The target, ribonuclease P protein component from a Chromatiales bacterium: MVQRHSSEIKIAGKFIQGQGFPRQNRLTQAANFSHVFKHAQRSGDKYFTILYCRNDLNYPRLGLAIAKKRIRYAVARNRLKRIIRNSFRLAKNQLLGVDIVIMARNQSETAVNGDLFASLEQHWRIVVRINQT

The starting design, a 93-residue minibinder: DKEEEFREVFEKLIEDKEKFKIAAELIKKRIPDFDLEIDADEPIIILYDPDGEEEPLELPGQALGNLYIDYVEEYGIEEKLEEMIEELAKLLN

Computed backbone of the complex, before any changes:
């Protein structure tokens, strides 16, 4: 049983901000990225391709591009979206100032959840390096 | 390397709306995986959610090049990247 109430967590009488996936963390509109996006970096493994670049905001944004021809069934696409968003929610406080697009590769459709989370966690470690320069 | 060469050619084409439109339509025909629309005037590309449940993803036109690179890697057809470089380079002349 999974209840949908956990995007915010209360600890010691305070919410830990940044565990949800609110609209400001969604990459749903072309921003003026033309200069920054020309320097966008790419990270790929057998499950995902990640495009990422620095933004001038103090929060990350995530967009998902899950193609029907690669992931045929809607239930599989929705499973991948949930896994990606959950992984992003847990990592977003480390991803400050980055715009991210994730493309699913065909092999992600049949991978077990643990392998998908491990792959995403490794991608987040790579992406975080953009903030350490 | 061929990815950097491809990006360089593609980014030059974006500076001219007429050339970008031609280049983008060539690339769109070669990546049937995505339901995408091209607005050459901005420029932007729009990726539609195949389930109709999410808002469309609007990306700068530069993203189309990265989509093509991802496509050739997904299907193991990297030789098509050099062919596309040659086709796009003709538009720069």
């Amino acid at each position: 049983m999974v209840q949908r109430h956990s995007s915010e967590i209360k600890i010691a009488g305070k919410f830990i901000q940044g565990q949800g996936f609110p609209r400001q963390n969604r990459l749903t509109q072309a921003a003026n990225f033309s200069h920054v996006f020309k320097h966008a970096q790419r990270s790929g493994d057998k499950y995902f391709t990640i495009l990422y670049c620095r933004n001038d905001l103090n929060y990350p944004r995530l967009g998902l591009a899950i193609a029907k021809k690669r992931i045929r069934y809607a239930v599989a696409r929705n499973r991948l979206k949930r896994i990606i968003r959950n992984s992003f929610r847990l990592a977003k406080n480390q991803l400050l100032g980055v715009d991210i697009v994730i493309m699913a590769r065909n092999q992600s459709e049949t991978a077990v959840n643990g392998d998908l989370f491990a792959s995403l966690e490794q991608h987040w470690r790579i992406v975080v390096r953009i903030n350490q320069t | 390397d061929k990815e950097e060469e491809f990006r360089e050619v593609f980014e030059k084409l974006i500076e001219d709306k007429e050339k970008f439109k031609i280049a983008a339509e060539l690339i769109k025909k070669r990546i049937p995986d995505f339901d995408l629309e091209i607005d050459a005037d901005e420029p932007i590309i729009i990726l539609y959610d195949p389930d109709g449940e999410e808002e469309p993803l609007e990306l700068p036109g530069q993203a189309l090049g990265n989509l093509y690179i991802d496509y050739v890697e997904e299907y193991g057809i990297e030789e098509k990247l050099e062919e596309m470089i040659e086709e796009l380079a003709k538009l720069l002349n």

The site centres on target strands bearing T49, L51, G63, A65 and M103, with F37 on a nearby helix. Around them lie the target's basic residues, including R42, R70, R77, K81, R85 and R105. The structures and binding effects described here are a model's informed guesses, and none has been measured. Each variant makes one swap in the incumbent, the best binder so far, and is compared with it.

What does D51N, in a binder loop, do to the starting design?

Predicted affinity falls sharply. D51 forms salt bridges with target R77 and K81, whereas with asparagine the model cannot place the binder reliably. The side chains are nearly the same size, which points to the lost negative charge.

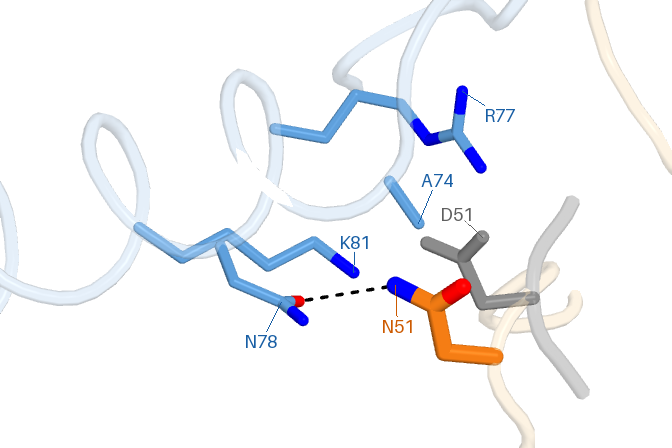
D51N near target R77 and K81, with the old side chain gray, the new one orange and target residues blue. Throughout, dashed lines are the polar contacts of just the one model drawn; the text goes by what most predictions agree on, which may be fewer bonds.

How does D70K, in the binder's third helix, fare?

It ranks far worse. The aspartate hydrogen-bonds to target T49, rests against M103 and pairs with target R70. The lysine variant has no dependable pose, plausibly because a long, positive side chain repels that arginine and crowds the site.

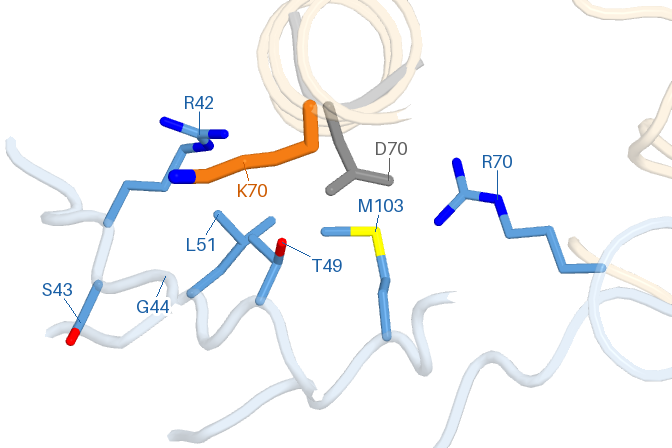
D70K laid onto the incumbent's pose, near target T49, R70 and M103.

What comes of L57Y, on the binder's third strand?

The variant is less likely to bind, by the model. Leucine nestles against target L27, G63 and V101. Tyrosine keeps L27 and G63 but trades V101 for L64, hydrogen-bonding to its backbone, while binder L47 gains contact with target A65. The larger, more polar ring may fit this nonpolar patch less well.

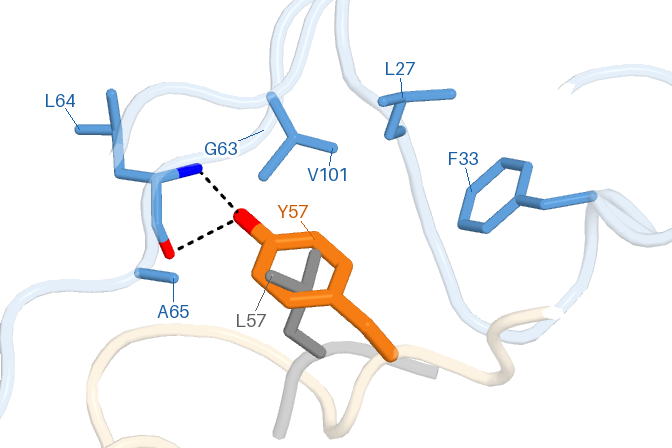
L57Y among target L27, G63, L64 and V101.

What if a binder loop takes D33P?

Predicted affinity falls. The aspartate's salt bridge with target R70 gives way to simple contact by proline. Binder E74 picks up a bridge to R70, while binder E58 loses touch with target Q29. The lost charge or a stiffer loop could be responsible.

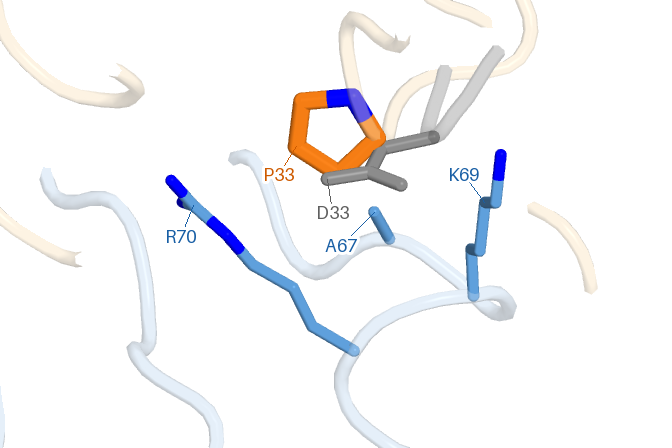
D33P beside target K69 and R70.

Back in the loop at position 51, how does D51W compare?

It is far inferior by the score. Tryptophan cannot reproduce the salt bridges to target R77 and K81, and no reliable pose emerges. Since small asparagine also ranks far worse, missing charge is a likelier common cause than bulk.

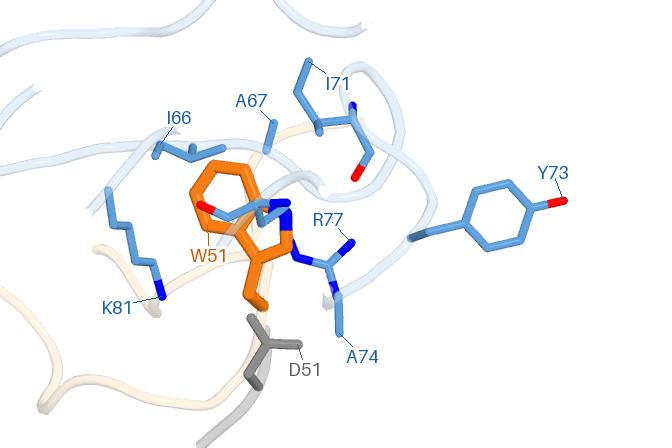
D51W laid onto the incumbent's pose, near target R77 and K81.

What is the effect of E74P, in the third helix?

The model rates this variant much less likely to bind. E74 lies against target R70, pairs with R105 and hydrogen-bonds to the backbone of N106. With proline the binder's placement becomes uncertain. Proline cannot supply those polar bonds and probably distorts the helix too.

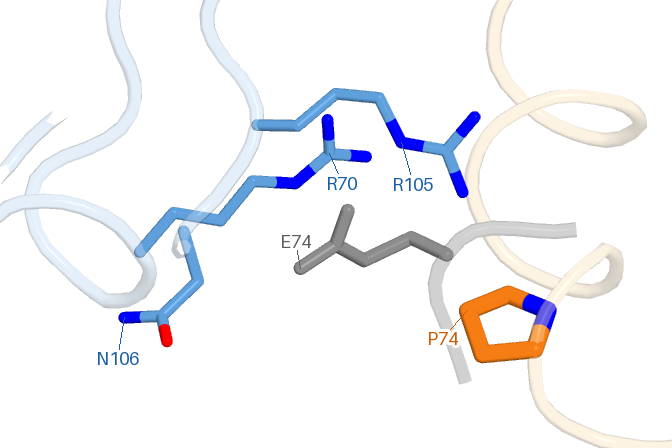
E74P laid onto the incumbent's pose, near target R70, R105 and N106.

Where does I69M, in the same helix, land?

It ranks about level. Isoleucine and methionine both merely graze target R42, so there seems little to gain or lose. A new contact between binder L59 and target F33 brings no clear benefit.

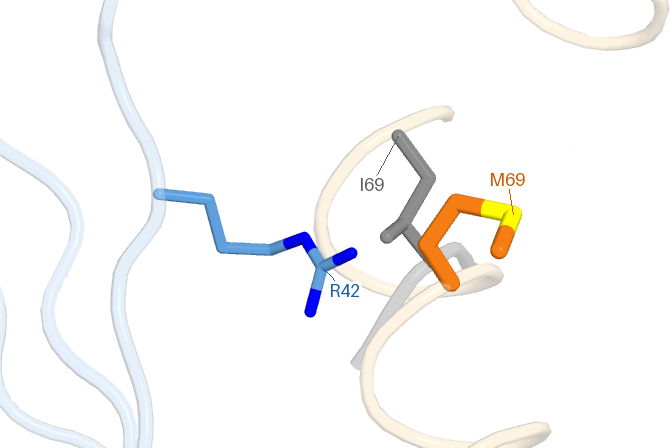
I69M beside target R42.

How does the third helix respond to E74Q?

Predicted affinity holds steady. Glutamine gives up the salt bridge with target R105 but still lies against R70 and R105, keeps the hydrogen bond to the N106 backbone and adds contact with that residue. Charge therefore appears dispensable here.

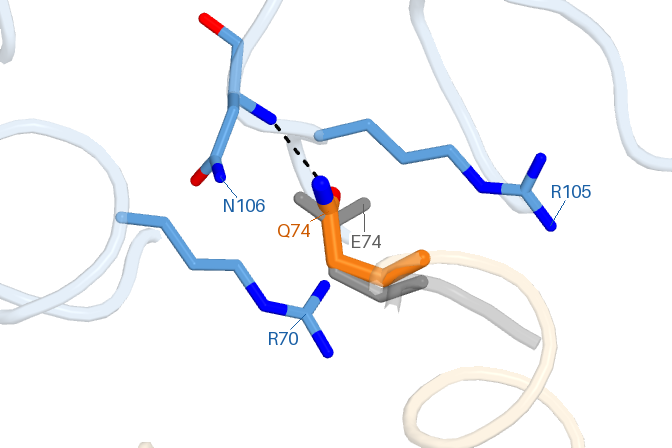
Target R70, R105 and N106 around E74Q.

What about N66Q, earlier in that helix?

The score is essentially unchanged. Either amide rests on target L51, suggesting room for the extra methylene. Binder D33 gains packing against target R70, and binder L59 against target F33, to no evident effect.

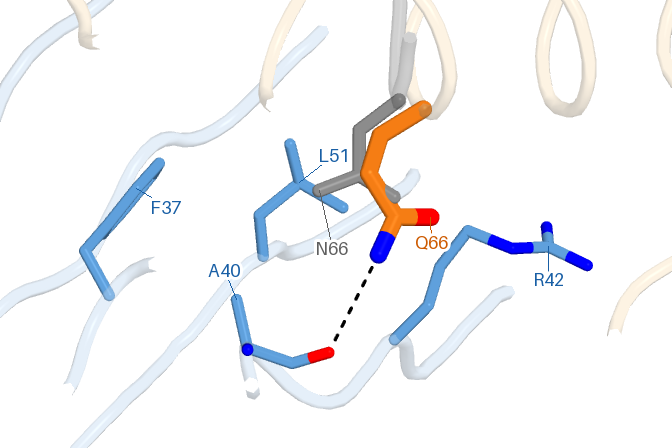
N66Q near target F37, R42 and L51.

What happens with E74N in the third helix?

Predicted affinity rises, and this variant becomes the incumbent. Asparagine loses the salt bridge with target R105 but keeps contact with R70 and R105 and the hydrogen bond to the N106 backbone. It adds a further hydrogen bond to N106, and binder D33 settles against target R70. Since glutamine makes no difference, the shorter reach probably positions the amide better.

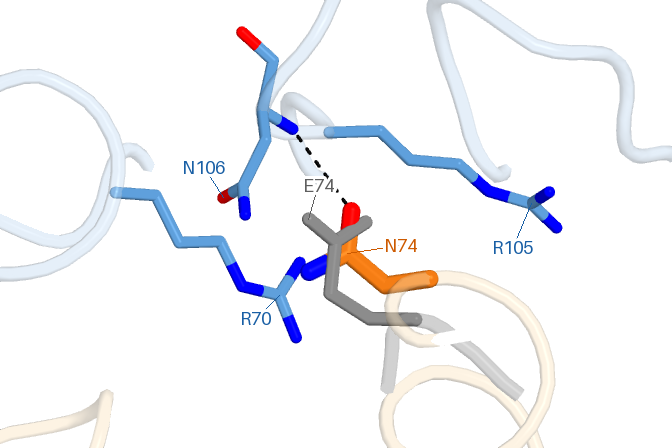
Target R70, R105 and N106 around E74N.

With N74 in place, how does L47K on the second strand fare?

It ranks worse. Leucine only brushes target A65, and lysine makes no lasting contact. Binder Y48 now meets A65 and binder P32 gains a backbone hydrogen bond with target K69, but binder P50 loses contact with target R77. Added positive charge may suit this basic surface poorly, or the strand may need leucine for its own packing.

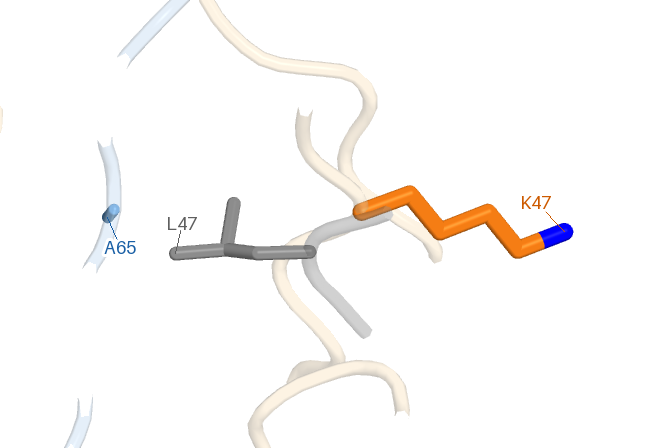
L47K near target A65.

What does the loop swap E55D do?

The variant is about as likely to bind, by the model. Glutamate touches and hydrogen-bonds to target T28, whereas aspartate forms a salt bridge with target R23. One polar interaction seems to stand in for the other.

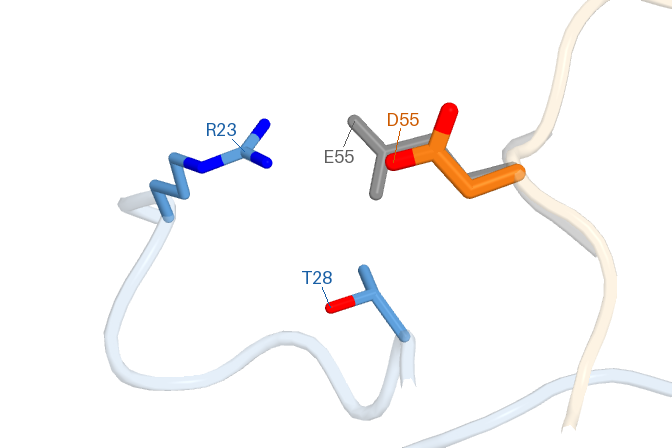
E55D with target R23 and T28.

How does L67V, in the third helix, compare?

The two rank about equally. Leucine sits against target M103, which the shorter valine only just reaches. Close packing from this position apparently contributes little.

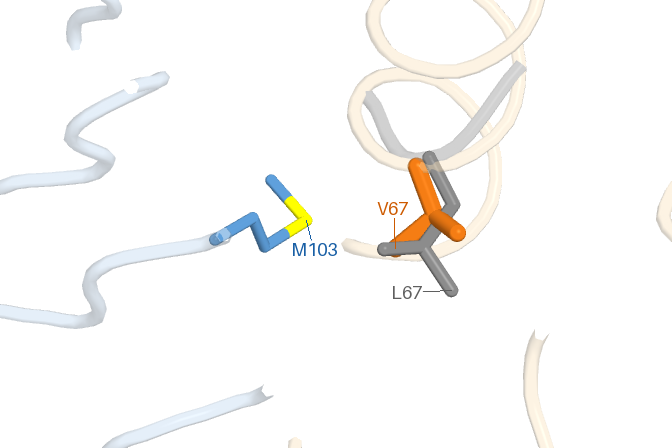
L67V beside target M103.

What follows from E58Y, on the third strand?

It is superior by the score and becomes the incumbent, keeping N74. Glutamate touches target A30, while tyrosine has no persistent partner on the target, so the contacts do not explain the gain. Tyrosine's liking for strands might steady the binder, but that is conjecture.

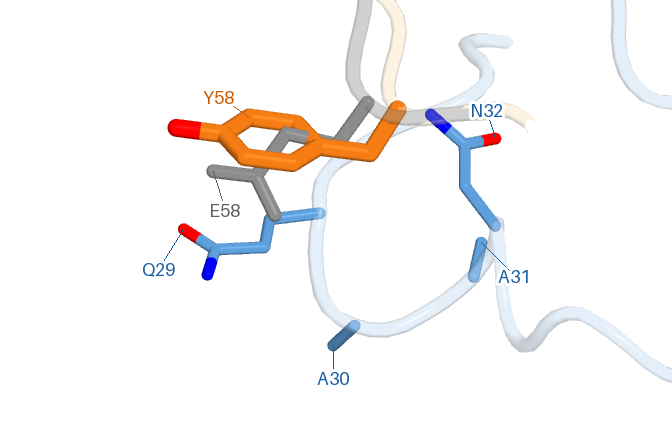
E58Y near target Q29, A30, A31 and N32.

With Y58 and N74 carried forward, what does D41E do in its loop?

Predicted affinity stays about the same. Neither acid holds a contact with the target, and the charge is preserved. Binder P60 loses touch with target S34 at no clear cost.

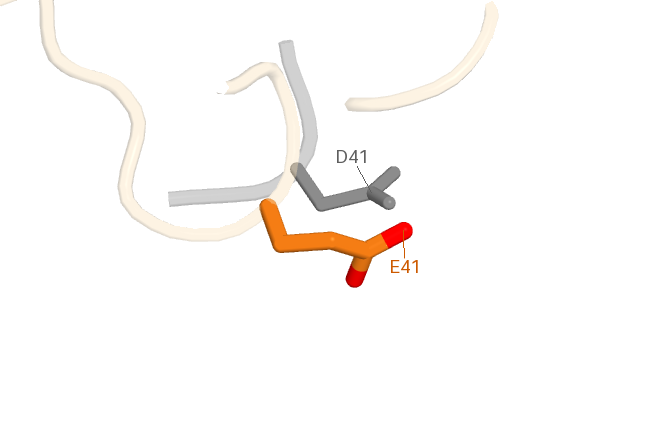
D41E, with no target residue close enough to draw.

How does L26K, in the second helix, turn out?

The ranking hardly moves. Neither leucine nor lysine engages the target, so a positive charge seems tolerable this far from the interface.

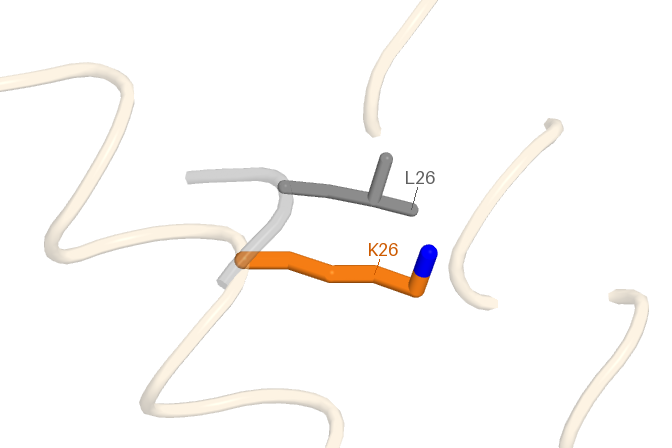
L26K, with no target residue near enough to show.

What is the result of the loop swap E54I?

It ranks far worse. Isoleucine still touches target R85 but cannot form glutamate's salt bridge with it. The pose shifts: binder E3 loses its bridge to target R42, and binder D33 and P50 lose packing against target R70 and R77, respectively. The acid probably helps hold the whole binder in register.

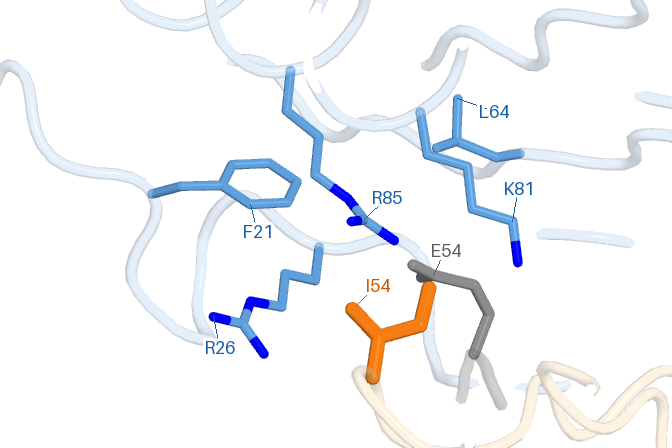
E54I near target K81 and R85.

And P60L, on the third strand?

Predicted affinity drops steeply. Proline fits against target S34, F37 and K38, while leucine leaves the model without a trustworthy pose. The compact ring likely both suits that helix surface and shapes the binder's backbone just before its third helix.

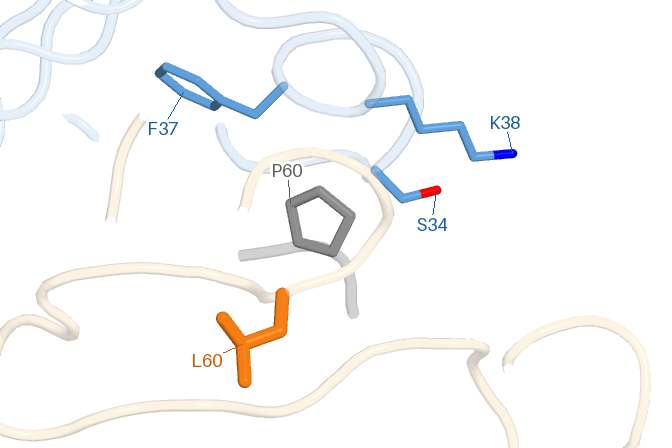
P60L laid onto the incumbent's pose, near target S34, F37 and K38.

What does the loop swap E53L bring?

The model finds it about as likely to bind. Glutamate only skims target N78 and K81, and leucine makes no regular contact. Neighbouring binder E54 gains a salt bridge with K81, perhaps making up for the removed acid.

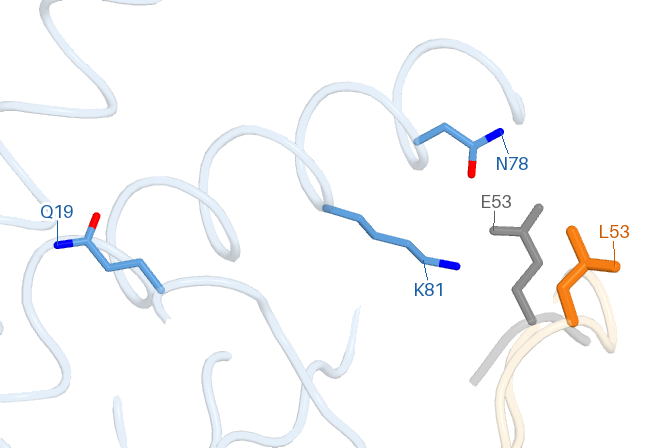
E53L near target N78 and K81.

The best design overall carries E58Y and E74N. It ranks far above the start, and its predicted interface is confident.

Its sequence: DKEEEFREVFEKLIEDKEKFKIAAELIKKRIPDFDLEIDADEPIIILYDPDGEEEPLYLPGQALGNLYIDYVENYGIEEKLEEMIEELAKLLN

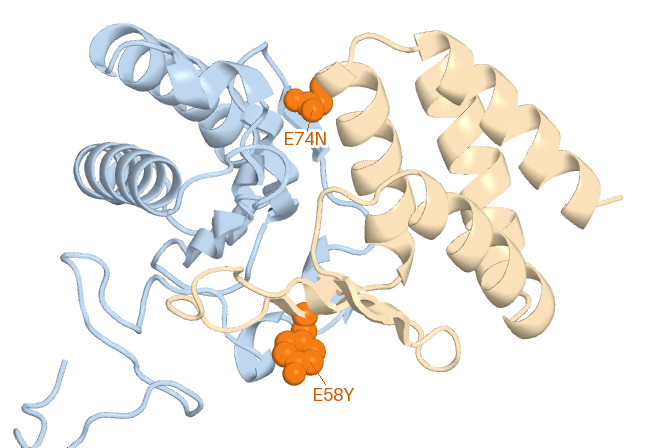
The final complex, with the target pale blue, the binder pale orange and the side chains that differ from the start as orange spheres.

The predictions favor a binder that meets this target's basic residues with well-placed acids: D51 facing target R77 and K81, E54 facing R85, and D70 facing R70, R105 and T49. Binder D33, also paired with target R70, does better than proline. Binder E3, D49, E55 and E73 make further salt bridges, though their need for charge is untested. At binder position 74, the short neutral amide of asparagine, bonded to target N106, is preferred to glutamate or glutamine.

Among nonpolar positions, the model favors binder P60 against target S34, F37 and K38, and leucine over tyrosine at 57, near target G63. Tyrosine at 58 helps for reasons the contacts leave open. Binder positions 26, 41, 53, 55, 66, 67 and 69 accept the swaps tried without gain. The predictions argue against removing the acids at 51, 54 or 70, placing lysine at 47 or 70, introducing proline at 33 or 74, and exchanging the proline at 60 for leucine.